Editing a nanobody against DNA recombination-mediator protein A

The target is bacterial DNA recombination-mediator protein A, possibly a single domain of it: MEISYLKQYNSNYPLALTQRLSSNAPESISAIGNLDILRNRKIGLFCSVKCPGHLILKAYDLAQALRQDNITVISGFQSPVERDCLNILLRGSQPIIICLARSMENMRLKSEYKKPLSDGCLLLLSPFINKPIRPTTATTIYRNRIVASLADSIVIIHAEPNGRIEQLSHEISAWQKPLYTFESSANDNLIGIGAKSLSIDKLSGYE

The starting nanobody, numbered sequentially rather than by an antibody scheme: QVQLVESGGGLVQPGRSLRLSCAASGYTLSRGITAWYRQAPGKQRELVASIAVSGRTKYADSVKGRFTISRDNGKNTVYLQMNSLKPEDTAVYYCNVGGGRYWGQGTQVTVSS

Structure prediction before any mutation:
């Protein structure tokens, strides 16, 4: 697969990145796949590594609805629930954006990505050019800010209290970007900062 | 600049057919998912049919077997063939591309005797 580069001074560079990250916006983004997916309205998807079981089940129902409703989903798809959601989404034909926390240097494409890439339904992005060749805590944090910047609205399935996803939620709230979560006592931290209640029946109407 | 121009709506009797068209400019339909939505008065907008980049189609249960979505890449146009129309199909029909980002103005379909 051929790697494309989106450079900050070119017209194809996503304006949302410079608007949200200013001087921290990446100078270049590596890409594999259908770049036109970036023009789509996008829902960002996040979940902490730890997630209560009842929210895991709701996340699976959500991923099936996103697939059914042709919603473009952007995520790192790195945490366990996020990866399970990706497996569900890959069964469909709707657009998907995977944002990597590593460079594409020496990266082997997973076999399950080959058909969606050739069908024009998948886009891989990386804000990292040469290094690292494996995700780190720091690159994961930065990648999550890239995902949140590119998304039009954000769904957080669960944010562990005082964890990295909760910290991200404060930045999303400060940007006044629409934020949704499932109603649960486990998500009181998100509801407390103004996250709206997620309704699976209304996914295509989100801002 | 993306523009979507819908046409083909109108008033028809139950059991008749209509064909809606959505011509796109500033967006290449073969490189994105295209959908038809509808909204009846007082109701939420609902997905009716979609066609993926690959050409794979999906339909709401309420229209399966009666409606057909198709795409003509050479004309950059998507169609909705609506057969066996029922009064509950009465709605404004909207063309959508870009996964909810770009919408047409809508075309009214009224099914009434």
């Amino acid at each position: 697969m051929e790697i494309s580069y989106l450079k900050q001074y070119n017209s194809n560079y996503p304006l949302a990145l410079t608007q949200r990250l200013s001087s921290n916006a990446p100078e270049s983004i590596s890409a594999i796949g259908n770049l036109d997916i970036l023009r789509n309205r996008k829902i960002g998807l996040f979940c902490s590594v730890k997630c209560p079981g009842h929210l895991i089940l709701k996340a699976y129902d959500l991923a099936q609805a996103l697939r059914q409703d042709n919603i473009t989903v952007i995520s790192g798809f790195q945490s366990p629930v996020e990866r399970d959601c990706l497996n569900i989404l890959l069964r469909g034909s709707q657009p998907i954006i995977i944002c990597l926390a590593r460079s594409m240097e020496n990266m082997r494409l997973k076999s399950e990505y080959k058909k969606p890439l050739s069908d024009g339904c998948l886009l891989l992005l990386s804000p990292f050019i040469n290094k690292p060749i494996r995700p780190t805590t720091a690159t994961t944090i930065y990648r999550n800010r890239i995902v949140a910047s590119l998304a039009d609205s954000i769904v957080i399935i669960h944010a562990e209290p005082n964890g990295r996803i909760e910290q991200l939620s404060h930045e999303i709230s400060a940007w006044q970007k629409p934020l949704y979560t499932f109603e649960s006592s486990a998500n009181d931290n998100l509801i407390g900062i103004g996250a709206k209640s997620l309704s699976i029946d209304k996914l295509s109407g989100y801002e | 600049q993306v523009q979507l121009v819908e046409s083909g709506g109108g008033l028809v009797q139950p059991g008749r057919s209509l064909r809606l068209s959505c011509a796109a400019s500033g967006y290449t339909l073969s490189r994105g998912i295209t959908a038809w939505y509808r909204q009846a008065p007082g109701k939420q907008r609902e997905l009716v049919a979609s066609i993926a980049v690959s050409g794979r189609t999906k339909y709401a249960d309420s229209v399966k077997g009666r409606f057909t979505i198709s795409r003509d890449n050479g004309k950059n146009t998507v169609y909705l063939q609506m057969n066996s129309l029922k009064p509950e199909d009465t709605a404004v029909y909207y063309c959508n591309v870009g996964g909810g980002r770009y919408w047409g103005q809508g075309t009214q379909v009224t099914v009434s005797s």

None of these binders has been made or assayed, so every structure and every effect on binding is a prediction.

Round 1. What does p.Arg31Ser do in the binder's CDR1? Result: computed binding goes down sharply, and the starting design remains the running best. Arg31 forms a salt bridge with the target's Asp36, lies against that residue, and hydrogen bonds to target Asn34 through both backbone and side chain. Serine is short and neutral, so it probably cannot stand in for the charged tip of arginine. The variant has no reliable placement on the target, which leaves its own contacts unknown.

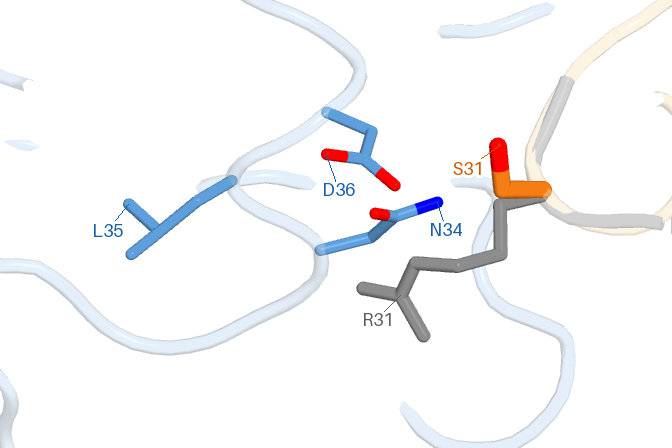
The p.Arg31Ser variant laid onto the earlier design's pose near target Asn34, Leu35 and Asp36, with the old side chain gray, the new one orange and target residues blue. Only one of the repeated predictions is pictured each time, with dashes for its possible hydrogen bonds; the description keeps to bonds found in a majority of the models.

Round 2. How does p.Arg31Ile fare at the same position? Result: a large drop in computed binding, so Arg31 stays. Isoleucine offers more bulk than serine, but its side chain can neither pair with the charge of target Asp36 nor donate a hydrogen bond to target Asn34. Again no trustworthy binding mode emerges. Greasy bulk seems a poor substitute on this polar patch.

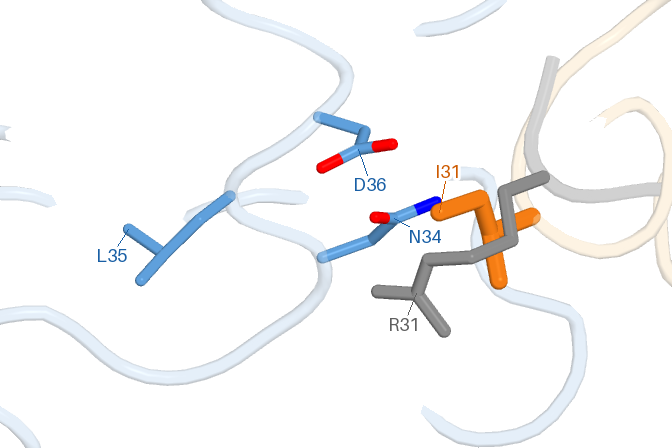
The replacement p.Arg31Ile beside target Asn34, Leu35 and Asp36.

Round 3. What happens with p.Gly100Arg in CDR3? Result: computed binding goes up by a wide margin, and this becomes the running best. Gly100 only grazes the target's Arg41. Arginine reaches target Ile71 and Ser204 and hydrogen bonds to the backbone of Leu203 and Ser204, in a helix near the end of the target chain. The binder's neighbouring Arg101 also picks up contact with target Asn40. The gain plausibly comes from putting a side chain on surface that glycine leaves unused.

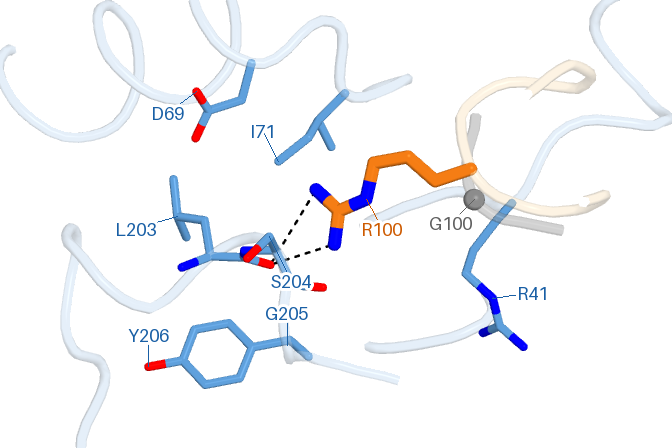
The replacement p.Gly100Arg among target residues including Arg41, Ile71, Leu203 and Ser204.

Round 4. What is the effect of p.Tyr102Leu, further along CDR3? Result: computed binding goes down steeply, and the tyrosine is kept. Tyr102 merely brushes target Arg39, and leucine makes no lasting contact with the target. The nanobody also sits differently. Binder Gly26 and Arg31 lose hydrogen bonds to target Arg39 and Asn34, and binder Ile33 leaves target Asn70, while binder Tyr27 and Ala52 find target Asp36 and Asp119, respectively. So slight an original contact hardly explains the loss, and the aromatic ring may instead support the shape of the binder's loops.

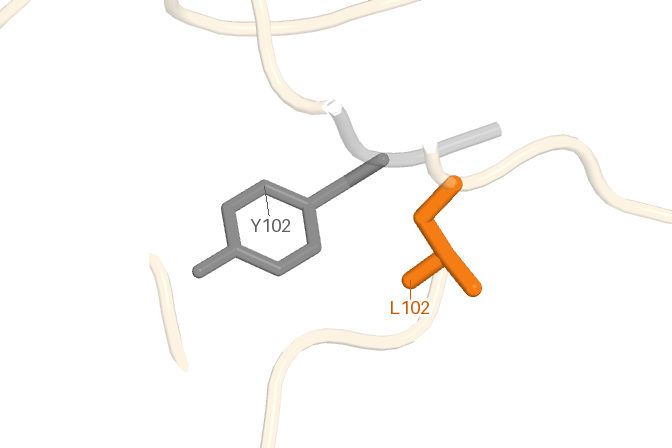
The replacement p.Tyr102Leu, with the old binder laid onto the new pose and no target residue near enough to draw.

Round 5. What does p.Gly98Arg bring to CDR3? Result: it sends computed binding far down and is dropped. Gly98 makes a backbone-to-backbone hydrogen bond with the target's Arg41, which requires the two chains to come close. With arginine here, the complex cannot be modelled with any certainty. A long side chain probably has no room at such a close approach.

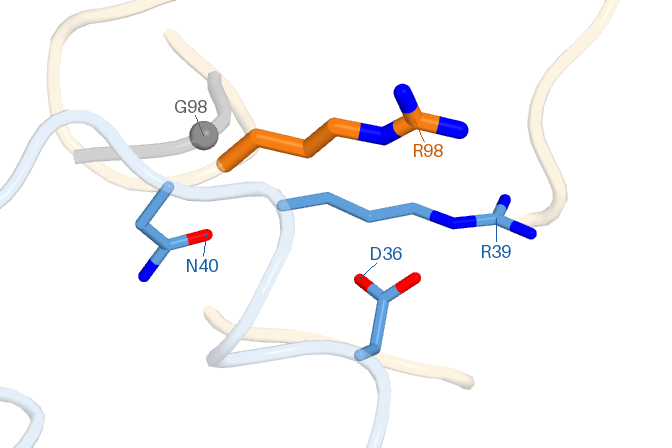
The replacement p.Gly98Arg near target Asp36, Arg39 and Asn40.

Round 6. How does p.Ser54Val play out in CDR2? Result: computed binding is essentially unchanged, and the running best keeps its serine. Ser54 rests against the target's Asp119, and valine does the same. In this design the hydroxyl makes no hydrogen bond to the target, so either small side chain appears to serve.

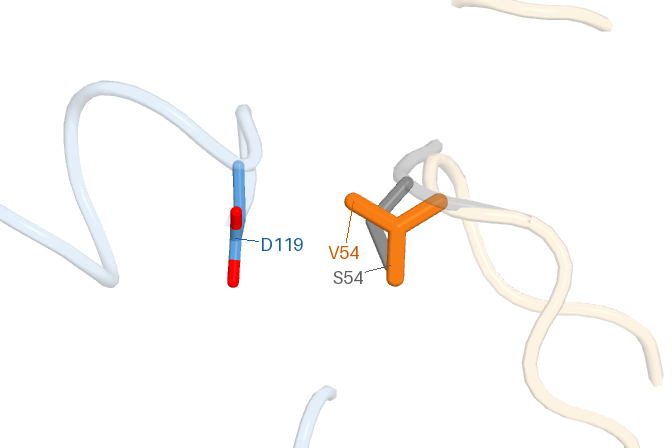
The replacement p.Ser54Val next to target Asp119.

Round 7. What follows from p.Arg100Leu? Result: computed binding holds about level, and Arg100 stays in the running best. Leucine gives up arginine's contact with target Ile71 and its hydrogen bonds to the backbone of Leu203 and Ser204. It still touches target Ser204 and now leans on target Arg41, while binder Val53 loses contact with target Asp119. This refines the lesson of round 3: covering the surface seems to matter more than arginine's charge or hydrogen bonds.

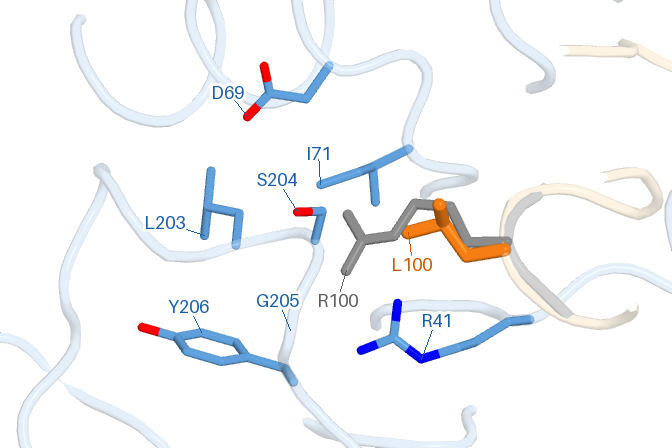
The replacement p.Arg100Leu among target residues including Arg41, Ile71, Leu203 and Ser204.

Round 8. What does p.Gly98Ala, which adds just a methyl group, do? Result: down goes computed binding, and glycine is retained. Ala98 preserves the backbone hydrogen bond with target Arg41 and even adds contact with target Asn40, so the contacts alone do not account for the decline. The methyl may crowd the site, or the loop may prefer backbone angles that come easily only to glycine.

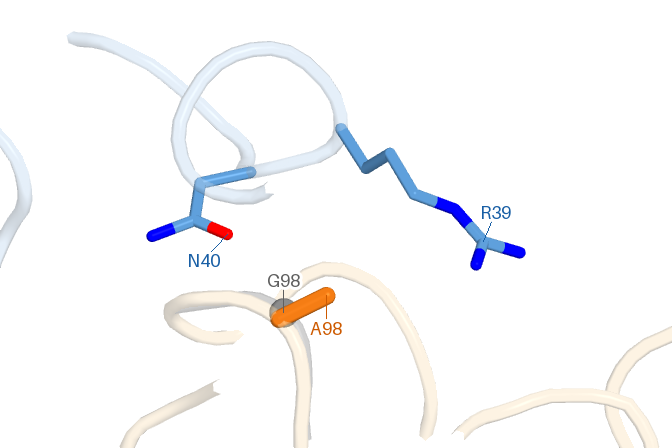
The replacement p.Gly98Ala beside target Arg39 and Asn40.

Round 9. How does the design respond to p.Gly98Gln? Result: computed binding goes down heavily, leaving the running best as it is. The backbone bond with target Arg41 disappears, and the nanobody settles into another position, where Gln98 touches target Asn70 and hydrogen bonds to target Ser93. Binder Tyr27 gains a hydrogen bond to target Asp36, and binder Ile33 meets target Cys121. However, binder Gly26 loses its bond to target Arg39, and Arg31 loses a bond to target Asn34 and its close fit against Asp36. The new contacts apparently do not repay those sacrificed.

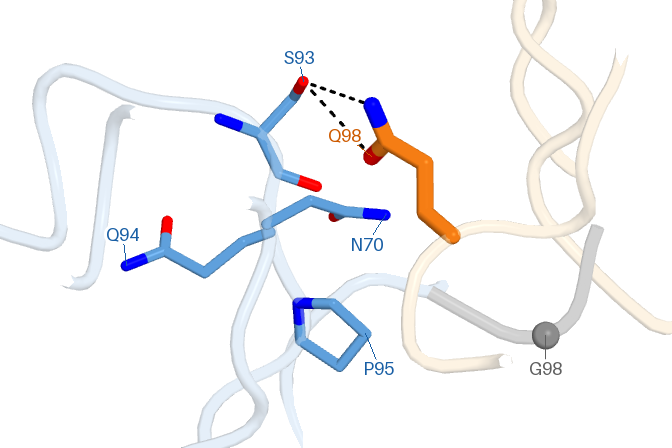
The replacement p.Gly98Gln near target Asn70, Ser93, Gln94 and Pro95, with the old binder laid onto the new pose.

Round 10. Back in CDR1, what comes of p.Arg31Gly? Result: a steep fall in computed binding, and the replacement is discarded. Glycine removes the side chain that engages target Asn34 and Asp36, and no dependable docked arrangement is found. It could in principle still offer a backbone hydrogen bond to Asn34, but as with serine and isoleucine, backbone alone seems insufficient.

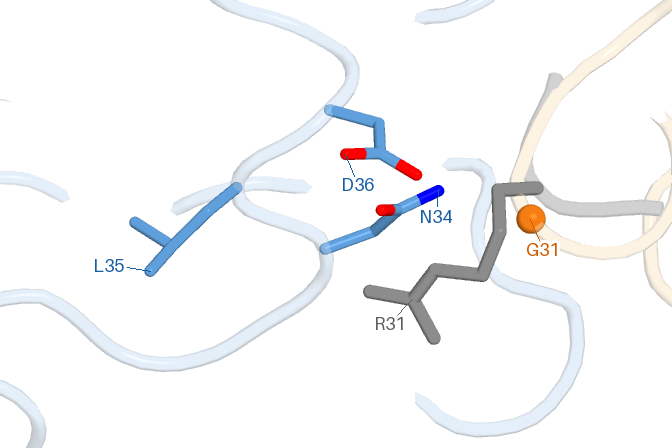
The replacement p.Arg31Gly beside target Asn34, Leu35 and Asp36.

Round 11. What about p.Gly98Asn in CDR3? Result: computed binding goes a long way down, so Gly98 stays. The backbone of Asn98 bonds to target Asn40 in place of Arg41, and the nanobody moves. Binder Tyr27 and Tyr37 gain hydrogen bonds to target Asp36 and Asn70, respectively, and binder Ala52 meets target Asp119. Binder Gly26 and Arg31 suffer the same losses as in round 9. Every side chain tried at position 98 lowers predicted binding, alanine least, which suggests a site shaped for glycine.

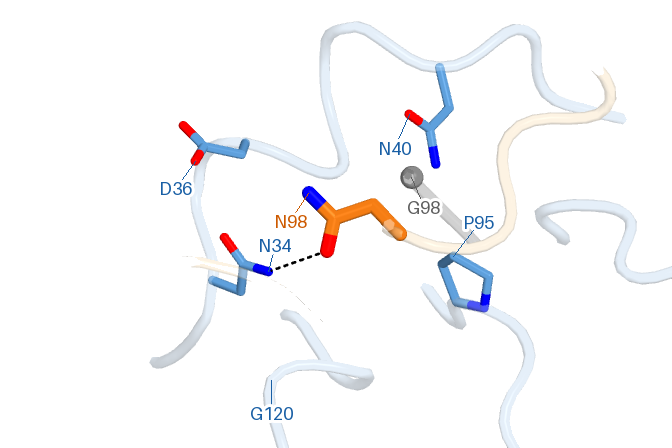
The replacement p.Gly98Asn near target residues including Asn34, Asp36 and Asn40, with the old binder laid onto the new pose.

Round 12. What does p.Gly26Ile do at the start of CDR1? Result: computed binding goes down drastically, and the running best is untouched. Gly26 uses its backbone to hydrogen bond with the target's Arg39. The isoleucine variant yields no convincing complex, so there are no new contacts to compare. Isoleucine branches close to the backbone and restricts its angles, which might distort the turn that presents this bond.

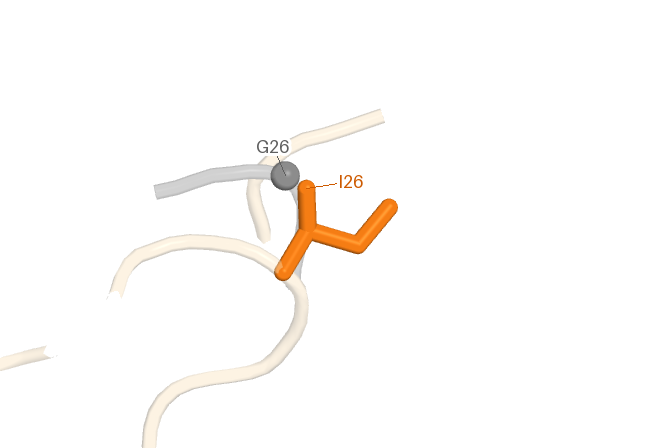
The replacement p.Gly26Ile, with no target residue close enough to be shown.

Round 13. What is the outcome of p.Lys58Arg in CDR2? Result: computed binding goes down, and lysine is kept. Lys58 hydrogen bonds to target Asn70 and to the backbone of the helical target residues Arg67 and Gln68. Arginine keeps these bonds and also presses against Gln68, so the contacts offer no clear reason for the loss. Lysine's compact amino group may simply fit this cluster of acceptors better than arginine's broad, flat tip.

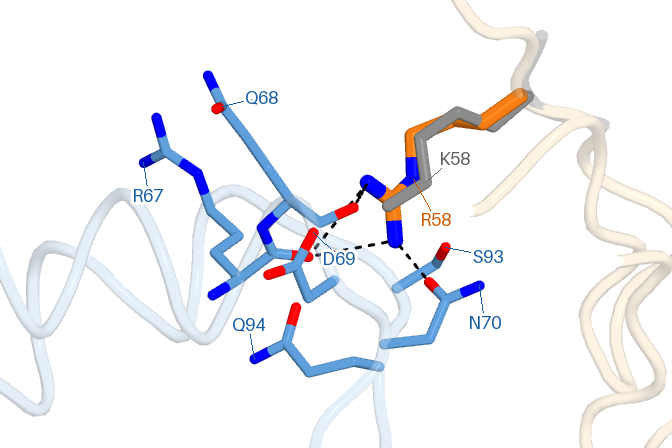
The replacement p.Lys58Arg among target residues including Arg67, Gln68 and Asn70.

Round 14. How does the converse swap, p.Arg31Lys, turn out in CDR1? Result: computed binding goes down, though less severely than with serine, isoleucine or glycine, and Arg31 remains. Lysine retains the backbone hydrogen bond to target Asn34 and still lies against target Asp36. It loses the side-chain hydrogen bond and the salt bridge. A long, positive residue seems enough to hold the nanobody in place, but of those tried only arginine is seen to engage both partners with its tip.

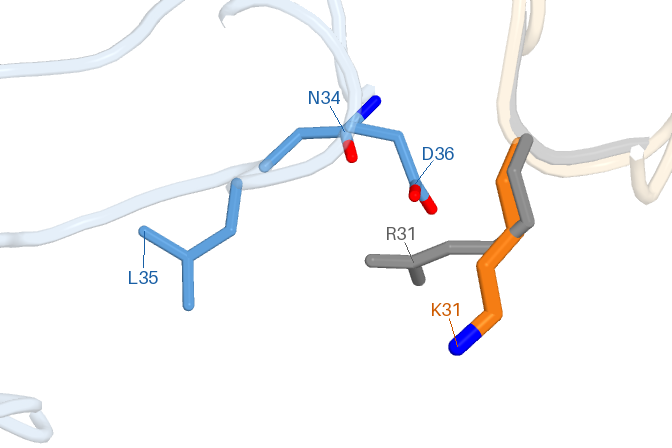
The replacement p.Arg31Lys beside target Asn34, Leu35 and Asp36.

Round 15. What changes with p.Ala52Ile in CDR2? Result: computed binding goes up, and Ile52 joins Arg100 in the running best. Alanine scarcely reaches target Ser93, whereas isoleucine nestles against target Ser93, Asp119 and Cys121. Nearby, binder Ser54 gains a hydrogen bond to Asp119 and binder Arg56 forms a salt bridge with it. Binder Val53 loses contact with that aspartate, and Arg56 comes close to the like charge of target Lys115. The larger side chain probably fills a gap and helps seat the loop around Asp119.

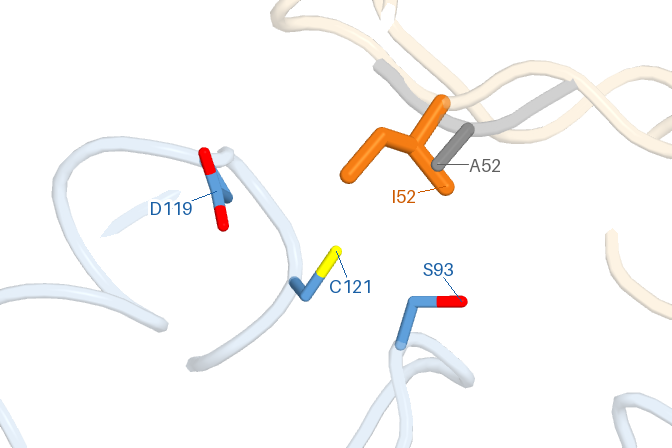
The replacement p.Ala52Ile with target Ser93, Asp119 and Cys121.

Round 16. What does p.Gly99Ser do in CDR3? Result: a rise in computed binding, so Ser99 is carried forward with Ile52 and Arg100. Gly99 has only faint contact with target Asn40, Arg41, Asn70 and Thr72. Serine fits against Asn40 and hydrogen bonds to Asn40, Thr72 and the backbone of Asn70. A hydroxyl can both donate and accept hydrogen bonds while taking little space, which likely suits this polar nook between target loops.

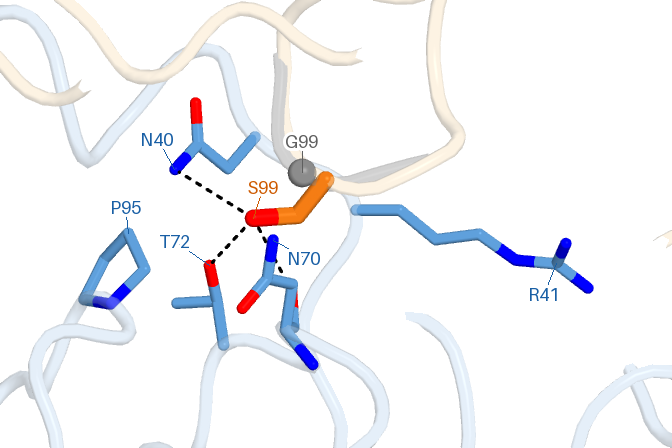
The replacement p.Gly99Ser among target Asn40, Arg41, Asn70, Thr72 and Pro95.

Round 17. How does p.Lys58Leu fare in CDR2? Result: computed binding goes down markedly, and Lys58 stays. Leucine's side chain cannot donate hydrogen bonds, so those to target Asn70 and the backbone of Arg67 and Gln68 vanish, with no stable contact in their place. Binder Ser50 also loses its bond to target Asn70, and binder Arg31 loses one to target Asn34. Taken with the milder decline for arginine, this points to a site that needs a long hydrogen bond donor.

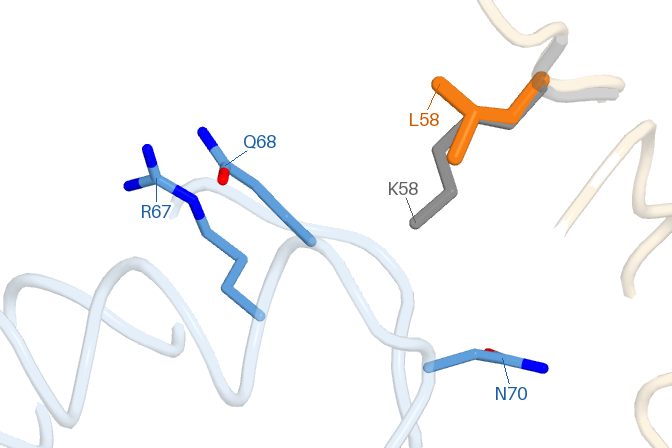
The replacement p.Lys58Leu near target Arg67, Gln68 and Asn70.

The overall best design carries p.Ala52Ile + p.Gly99Ser + p.Gly100Arg. Its computed binding is far above that of the starting nanobody, and its interface is modelled with confidence.

Its sequence is: QVQLVESGGGLVQPGRSLRLSCAASGYTLSRGITAWYRQAPGKQRELVASIIVSGRTKYADSVKGRFTISRDNGKNTVYLQMNSLKPEDTAVYYCNVGSRRYWGQGTQVTVSS

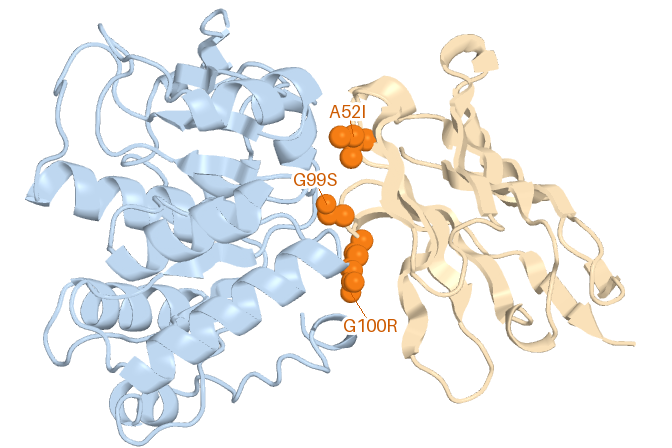
The whole final complex, with the target pale blue, the binder pale orange and the side chains that differ from the start as orange spheres.

So what does this target want from a binder? The predictions favor arginine at binder position 31, facing target Asn34 and Asp36, and lysine at 58, facing target Asn70 and the backbone of Arg67 and Gln68. They favor glycine at 26 and 98, where the binder's backbone bonds to target Arg39 and Arg41. Binder Arg101, which forms a salt bridge with target Asp152, also contributes contacts but is never varied.

The predicted gains come from enlarging small residues that hardly reach the target. Binder position 52 favors hydrophobic bulk against target Ser93, Asp119 and Cys121. Position 99 favors a small hydroxyl among target Asn40, Asn70 and Thr72. Position 100 favors a sizeable side chain near target Ser204, with arginine and leucine about equal. Position 54 accepts serine or valine, though valine is tried only before Ile52 arrives and Ser54 gains its hydrogen bond.

The predictions argue against neutral residues at binder positions 31 and 58, and against swapping lysine and arginine at either. They also disfavor adding a side chain at 98, isoleucine at 26, and leucine in place of Tyr102, even though that ring has so little contact with the target.